User: The target is a bacterial DUF4783 domain-containing protein.

Target sequence: MNMFYGFLTTLLISFGLSGDIPYATIQRGMETNDAHALVQLGKDKILLQVPGSDGAYPLAQAEMILQSFFQKNPRGTFVFRYKNTKSADGAGTVIGSYVCKGSSYRSTFQFRSGKYETKLESIGIVKE

Starting binder: EEEEEEEEDELRKLRIRFQEKLSVFIYKLLEHGVSKAEIARLARKLEKRSDKESPLKSMKRLIKFIEELIKEIEEEEEEEEQ

Predicted complex (target, then binder):
């Protein structure tokens, strides 16, 4: 069995909430358009997808790309839709809606917990 | 060795992307009232679709398949809004 199978099964079993994911920072960062606060949840690089950009970026570059998204989509509201934080491999997922000026974006955040910390691995923002 | 490092890095990116797409798919199923038991059954079927090809090719195909499923659900949502 490859690592892929274990990952899929573990993700579906773990529907609990964890205190390791910084939900307040996510909501505040999205609603205040604080790209710096959001990318600083990661380490070294994050996988970032926004309209017009999709790649793995160092935090400084990811911040600039996310800041550009917020400049085009300022002061939206963010509503949590889905939280799954207790997979066996330490993976966690947050899905929410970012609504700005008649546009709605599905926003996804992927986290991974190690022994000492939980780090953001990806941010995805896709227009609905 | 360089080819192995590139493949590991790409596989890690695909793992993260797969986790995202699968989470969205599960969220959509829950939103439409599909039970946790049915979701688990569907997940096991998705795991069986992973074949004996390289992990990289297998993961790319599964991500694409899940993206198509998400699109179908979203198209049904648009039709129901009318």
């Amino acid at each position: 069995m490859n690592m892929f199978y274990g990952f899929l099964t573990t993700l579906l079993i773990s529907f609990g909430l964890s205190g390791d994911i910084p939900y307040a920072t996510i909501q505040r960062g999205m609603e205040t358009n604080d790209a710096h606060a959001l990318v600083q949840l990661g380490k070294d690089k994050i996988l970032l997808q926004v309209p017009g950009s999709d790649g793995a970026y160092p935090l400084a570059q990811a911040e600039m790309i996310l800041q550009s998204f917020f400049q085009k989509n300022p002061r939206g509201t963010f509503v949590f839709r889905y939280k799954n934080t207790k997979s066996a491999d330490g993976a966690g997922t947050v899905i929410g809606s970012y609504v700005c000026k008649g546009s709605s974006y599905r926003s996804t955040f992927q986290f991974r917990s190690g022994k000492y910390e939980t780090k953001l691995e990806s941010i995805g923002i896709v227009k609905e | 060795e360089e080819e192995e490092e590139e493949e590991e890095d790409e596989l890690r990116k695909l793992r993260i992307r797969f986790q995202e797409k699968l989470s969205v798919f599960i969220y959509k199923l829950l939103e439409h009232g599909v039970s946790k038991a049915e979701i688990a059954r569907l997940a096991r079927k998705l795991e069986k679709r992973s074949d004996k090809e390289s992990p990289l090719k297998s993961m790319k195909r599964l991500i694409k398949f899940i993206e198509e499923l998400i699109k179908e659900i979203e198209e049904e949502e648009e039709e129901e809004e009318q």

Model: All structures and mutation effects here are inferred by computation, not measured.

User: Which way does D9E/L14A shift affinity for the target?

Model: Upward; predicted affinity rises, making this the incumbent. Neither position, both in the binder's first helix, holds a steady contact before or after. Nearby, binder Lys13 moves from target Ala56 to Leu47, and binder Gln19 gains hydrogen bonds to target Thr93 and the Gly92 backbone. Any benefit seems indirect.

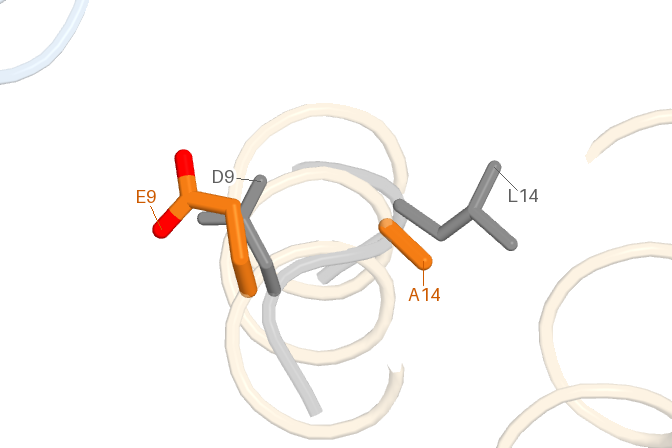
D9E/L14A, with no target residue close enough to draw; close-ups show old side chains in gray, new ones in orange and target residues in blue. The close-ups each come from a single predicted structure, whose polar contacts are dashed; the text counts only contacts that most of the models share.

User: Does Y27F help or harm binding?

Model: Neither, by prediction, so the incumbent stays. Phenylalanine rests against target Arg81, Tyr82 and Ile95 just as tyrosine does, suggesting that the hydroxyl is dispensable.

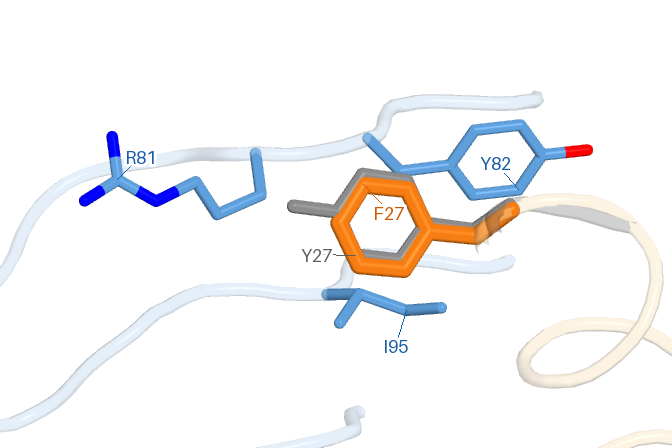
Y27F beside target Arg81, Tyr82 and Ile95.

User: Does K13L/R15E outperform the incumbent?

Model: No, they are expected to perform alike, and it is not kept. Binder residue 13 trades target Leu47 for Ala56. Residue 15 gives up a salt bridge with target Glu121 but escapes the like charge of Arg112, and now touches Met3. Binder Lys21 gains a hydrogen bond while Gln19 loses its own, so gains and losses may cancel.

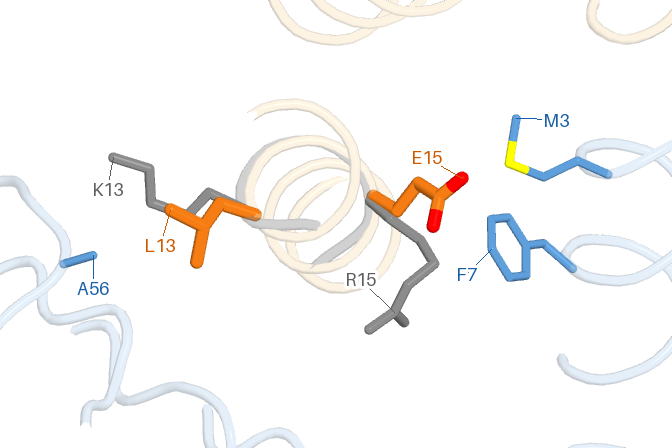
K13L/R15E with target Met3, Phe7 and Ala56.

User: What's the binding verdict on K13V?

Model: Favorable: stronger predicted binding, and a new incumbent. Valine keeps lysine's contact with target Leu47, and a compact, uncharged side chain may suit that greasy neighbor. The gain comes despite binder Gln19 losing its bonds to target Gly92 and Thr93.

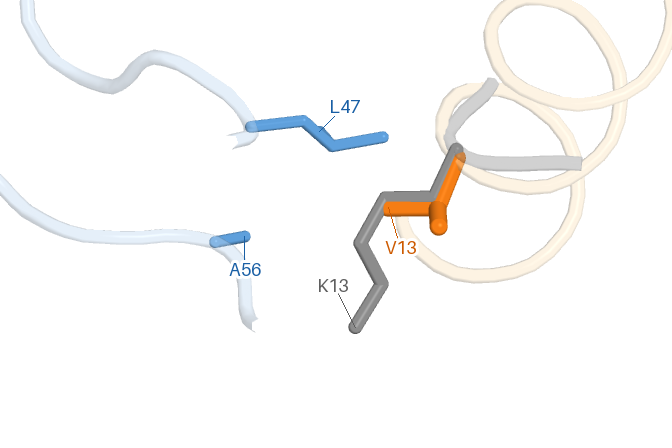
K13V near target Leu47 and Ala56.

User: Rate E20Y/Y27F: helps, hurts, or neutral?

Model: It helps in the model, and both mutations carry forward. Binder Glu20 hydrogen-bonds to target Thr108 and touches Gln110; tyrosine instead lies across Gln49, Thr108 and Gly124, hydrogen-bonding to Gln49. Glycine's lack of a side chain plausibly leaves room for the ring. The binder shifts, and its Phe27 adds target Arg106 to its partners. Y27F alone was neutral earlier, which points toward Tyr20, though that mutation is never tested alone.

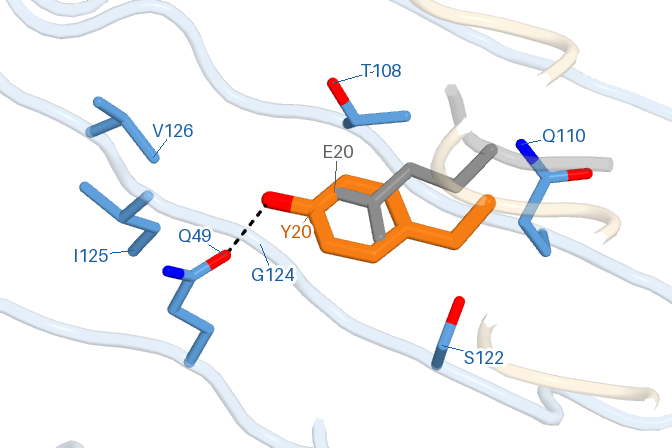
E20Y among target Gln49, Thr108, Gln110 and Gly124.

User: Is R17E/L30I a weaker or stronger partner?

Model: Much weaker, the prediction suggests, with no reliable placement on the target. In the incumbent, binder Arg17 lies against target Leu47 and forms a salt bridge with Asp54, while binder Leu30 touches target Tyr82. Glutamate would bring like charges together, a plausible cause, though L30I may contribute.

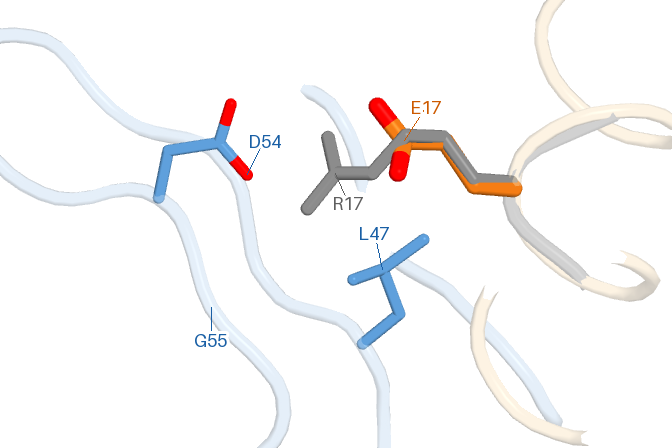
R17E, overlaid on the earlier pose, near target Leu47 and Asp54.

User: In which direction does I16T move affinity?

Model: Downward; computed affinity drops steeply, and the binder's position becomes uncertain. Its Ile16 nestles against target Leu47 and Glu121. Threonine is smaller and more polar, so it probably cannot supply the same nonpolar contact.

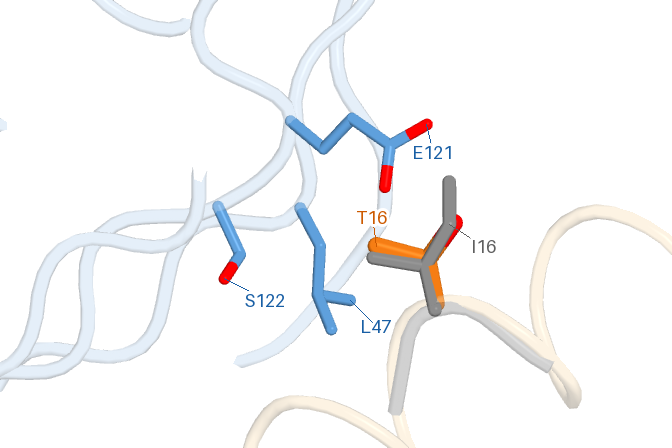
I16T, overlaid on the earlier pose, near target Leu47 and Glu121.

User: Tell me plainly whether E9D/R17Q helps or harms.

Model: It harms predicted binding badly, leaving no trustworthy arrangement. In the incumbent, binder Glu9 forms a salt bridge with target Lys45, which the shorter aspartate may not reach. Neutral glutamine cannot replace Arg17's charge pairing with target Asp54. Either loss could matter.

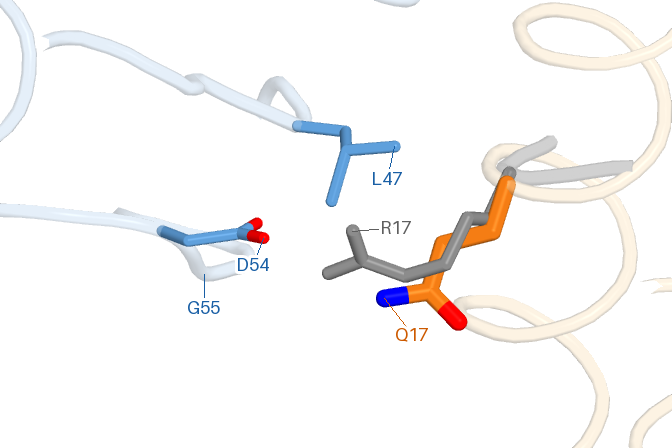
R17Q, overlaid on the earlier pose, near target Leu47 and Asp54.

User: Does I16L bind better than the incumbent?

Model: No, it is predicted to underperform by far and cannot be placed reliably. Leucine matches isoleucine in size and greasiness but branches farther from the backbone. The spot beside target Leu47 and Glu121 therefore seems to demand a particular shape.

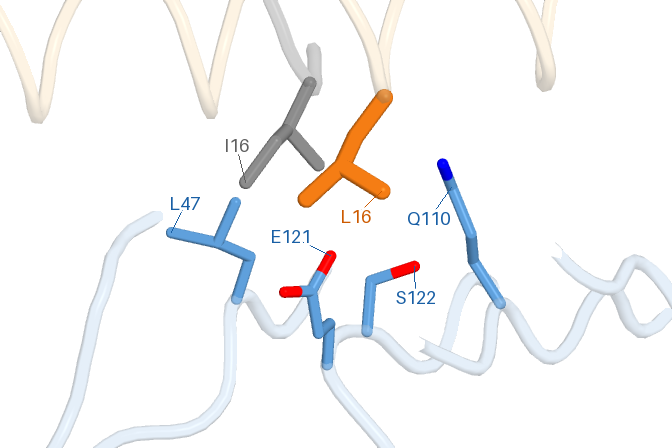
I16L near target Leu47, Gln110 and Glu121.

User: What's the verdict on R12F/E74T?

Model: Unfavorable: much weaker modelled binding. Binder Arg12 only grazes target Lys45, whereas phenylalanine leans on it. In the third helix, threonine drops Glu74's salt bridge with target Arg106. The binder's Val13 also leaves target Ala56, and its Tyr20 loses packing with Gln49. The broken bridge may outweigh the new contact, but neither mutation is isolated.

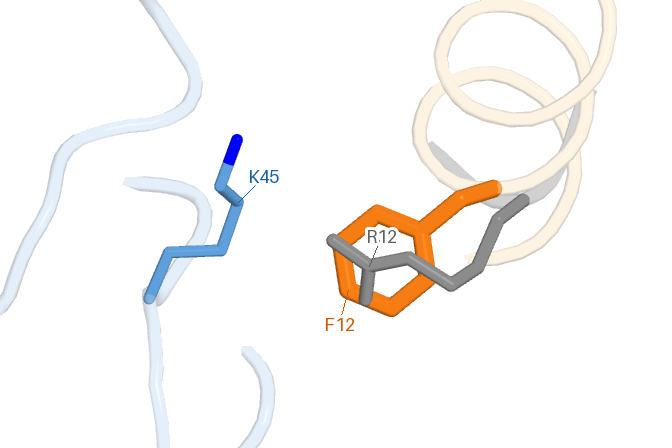
R12F beside target Lys45.

User: How do you rate R12K/I16V?

Model: It hurts greatly in the prediction, and no dependable pose emerges. Lysine preserves the charge of binder residue 12, at the edge of target Lys45. Valine keeps isoleucine's branching but is a carbon short, perhaps leaving a gap at target Leu47. The earlier results at position 16 make it the likelier cause.

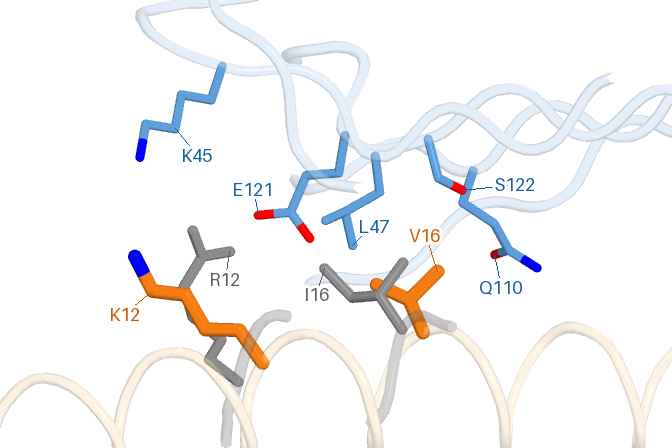
R12K/I16V with target Lys45, Leu47 and Glu121.

User: Does K28L/P55R make a weaker or stronger partner?

Model: Stronger, the model suggests, and it becomes the incumbent. Binder Lys28 forms a salt bridge with target Glu128 but sits near the positive Arg106. Leucine gives up the bridge and just brushes Arg106, so relief of repulsion may explain the gain. Binder residue 55, in a loop, has no lasting contact either way, though its contribution cannot be excluded.

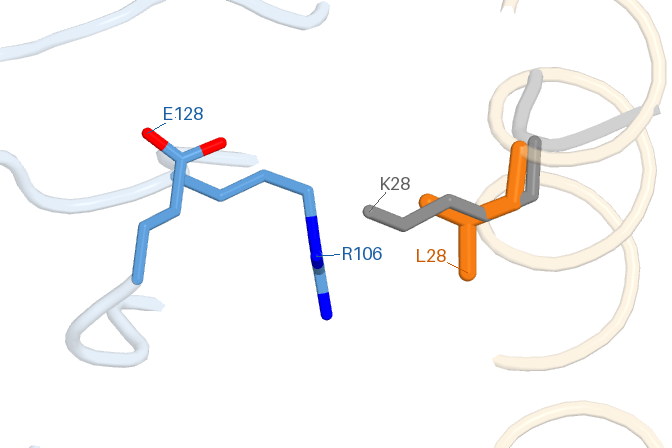
K28L near target Arg106 and Glu128.

User: Which way does K21R/S23V shift affinity?

Model: Downward; expected affinity falls sharply. Binder residue 21 goes from skimming target Gln49 to hydrogen-bonding with it, while binder Tyr20 loses its own bond there. Valine touches target Tyr82, Thr93 and Ile95 but cannot make Ser23's hydrogen bonds to Thr93 and Gln110. The bridge from binder Glu9 to target Lys45 also goes. The new contacts apparently fail to repay the lost polar ones.

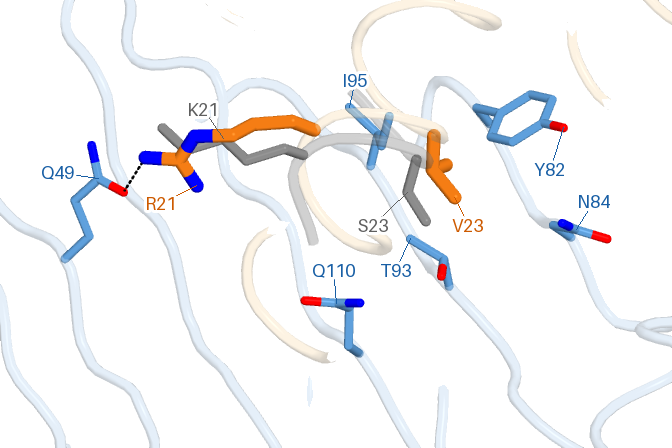
K21R/S23V with target Gln49, Tyr82, Thr93, Ile95 and Gln110.

User: Does R17D/L28K help or harm?

Model: It harms severely, by prediction, leaving the binding mode unresolved. Aspartate would confront target Asp54 with its own charge, and lysine restores a positive charge near target Arg106. Earlier incumbents dock well with Lys28, so losing binder Arg17 probably matters more.

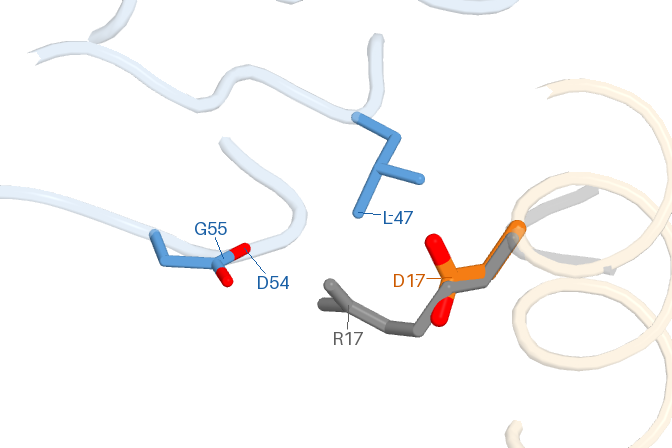
R17D, overlaid on the earlier pose, near target Leu47 and Asp54.

User: Does R17F/F27L outperform the incumbent?

Model: No, it falls far short in the model, without a credible pose. Phenylalanine at binder position 17 might cover target Leu47 but cannot pair with Asp54. Leucine at 27 removes the broad ring lying against target Arg81, Tyr82, Ile95 and Arg106. Both could be costly.

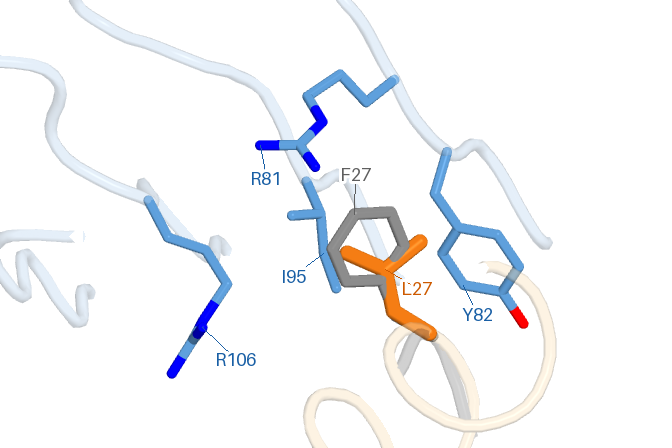
F27L, overlaid on the earlier pose, near target Arg81, Tyr82, Ile95 and Arg106.

User: What's the binding verdict on I16H/R17Y?

Model: Unfavorable: far weaker predicted binding, with no settled placement. Histidine puts a polar ring where isoleucine fits, and tyrosine forfeits the bridge to target Asp54. Both binder positions flank target Leu47, so that patch is probably disrupted twice.

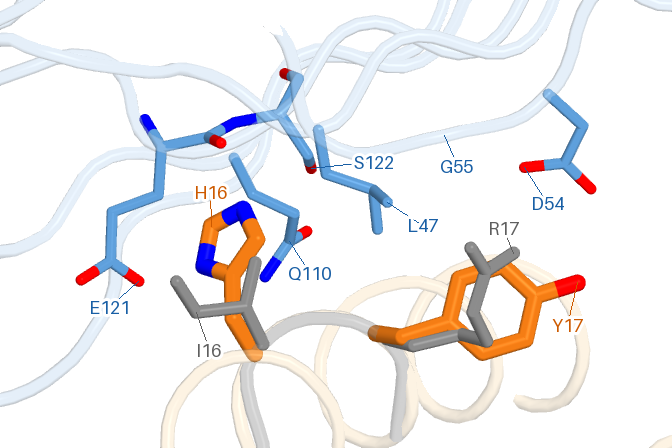
I16H/R17Y, overlaid on the earlier pose, near target Leu47, Asp54 and Glu121.

User: Rate K45R in the binder: helps, hurts, or neutral?

Model: Neutral, as computed, so the incumbent stands. This second-helix position keeps its charge and makes no steady target contact with either side chain.

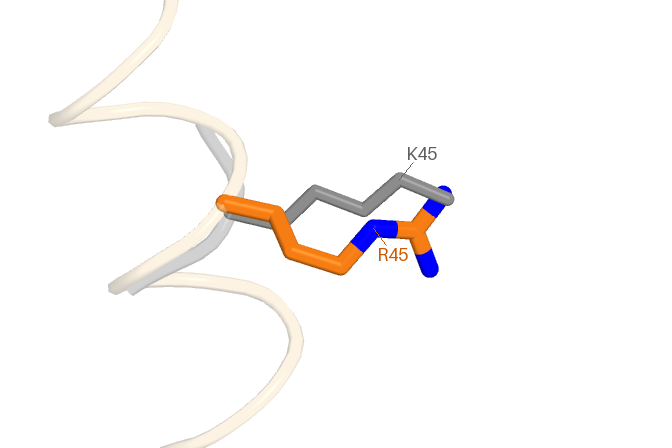
K45R, with no target residue close enough to draw.

User: Which design is best overall?

Model: The one carrying D9E/K13V/L14A/E20Y/Y27F/K28L/P55R. It is predicted to bind far better than the start, with a confidently modelled interface.

Final binder: EEEEEEEEEELRVARIRFQYKLSVFIFLLLEHGVSKAEIARLARKLEKRSDKESRLKSMKRLIKFIEELIKEIEEEEEEEEQ

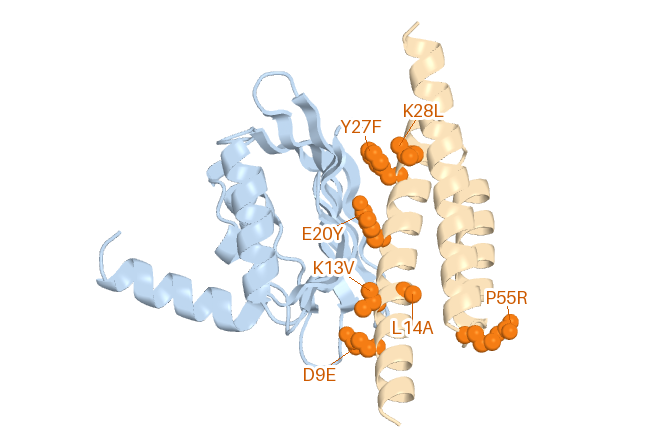
The final complex, with the target pale blue, the binder pale orange and side chains that differ from the start as orange spheres.

User: What does this target want from a binder?

Model: The predictions favor a helix laid across the target's strands. The best-supported requirement is isoleucine at binder position 16, against target Leu47 and Glu121; even leucine fares badly. Beside it they favor Arg17, pairing with target Asp54. Every design replacing that arginine drops sharply, though each carries a second mutation.

Along the same helix, they favor compact Val13 near target Ala56, Tyr20 over Gln49 and Gly124, a small hydrogen-bonding Ser23 by Thr93 and Gln110, and an aromatic ring at 27 against Tyr82 and Ile95. Binder glutamates 9, 31 and 74 complement target Lys45, Arg81 and Arg106, respectively, though none is tested alone.

They argue against reshaping position 16, putting acid opposite target Asp54 and, more tentatively, placing positive charge beside target Arg106 or trading salt bridges and hydrogen bonds for greasy contact.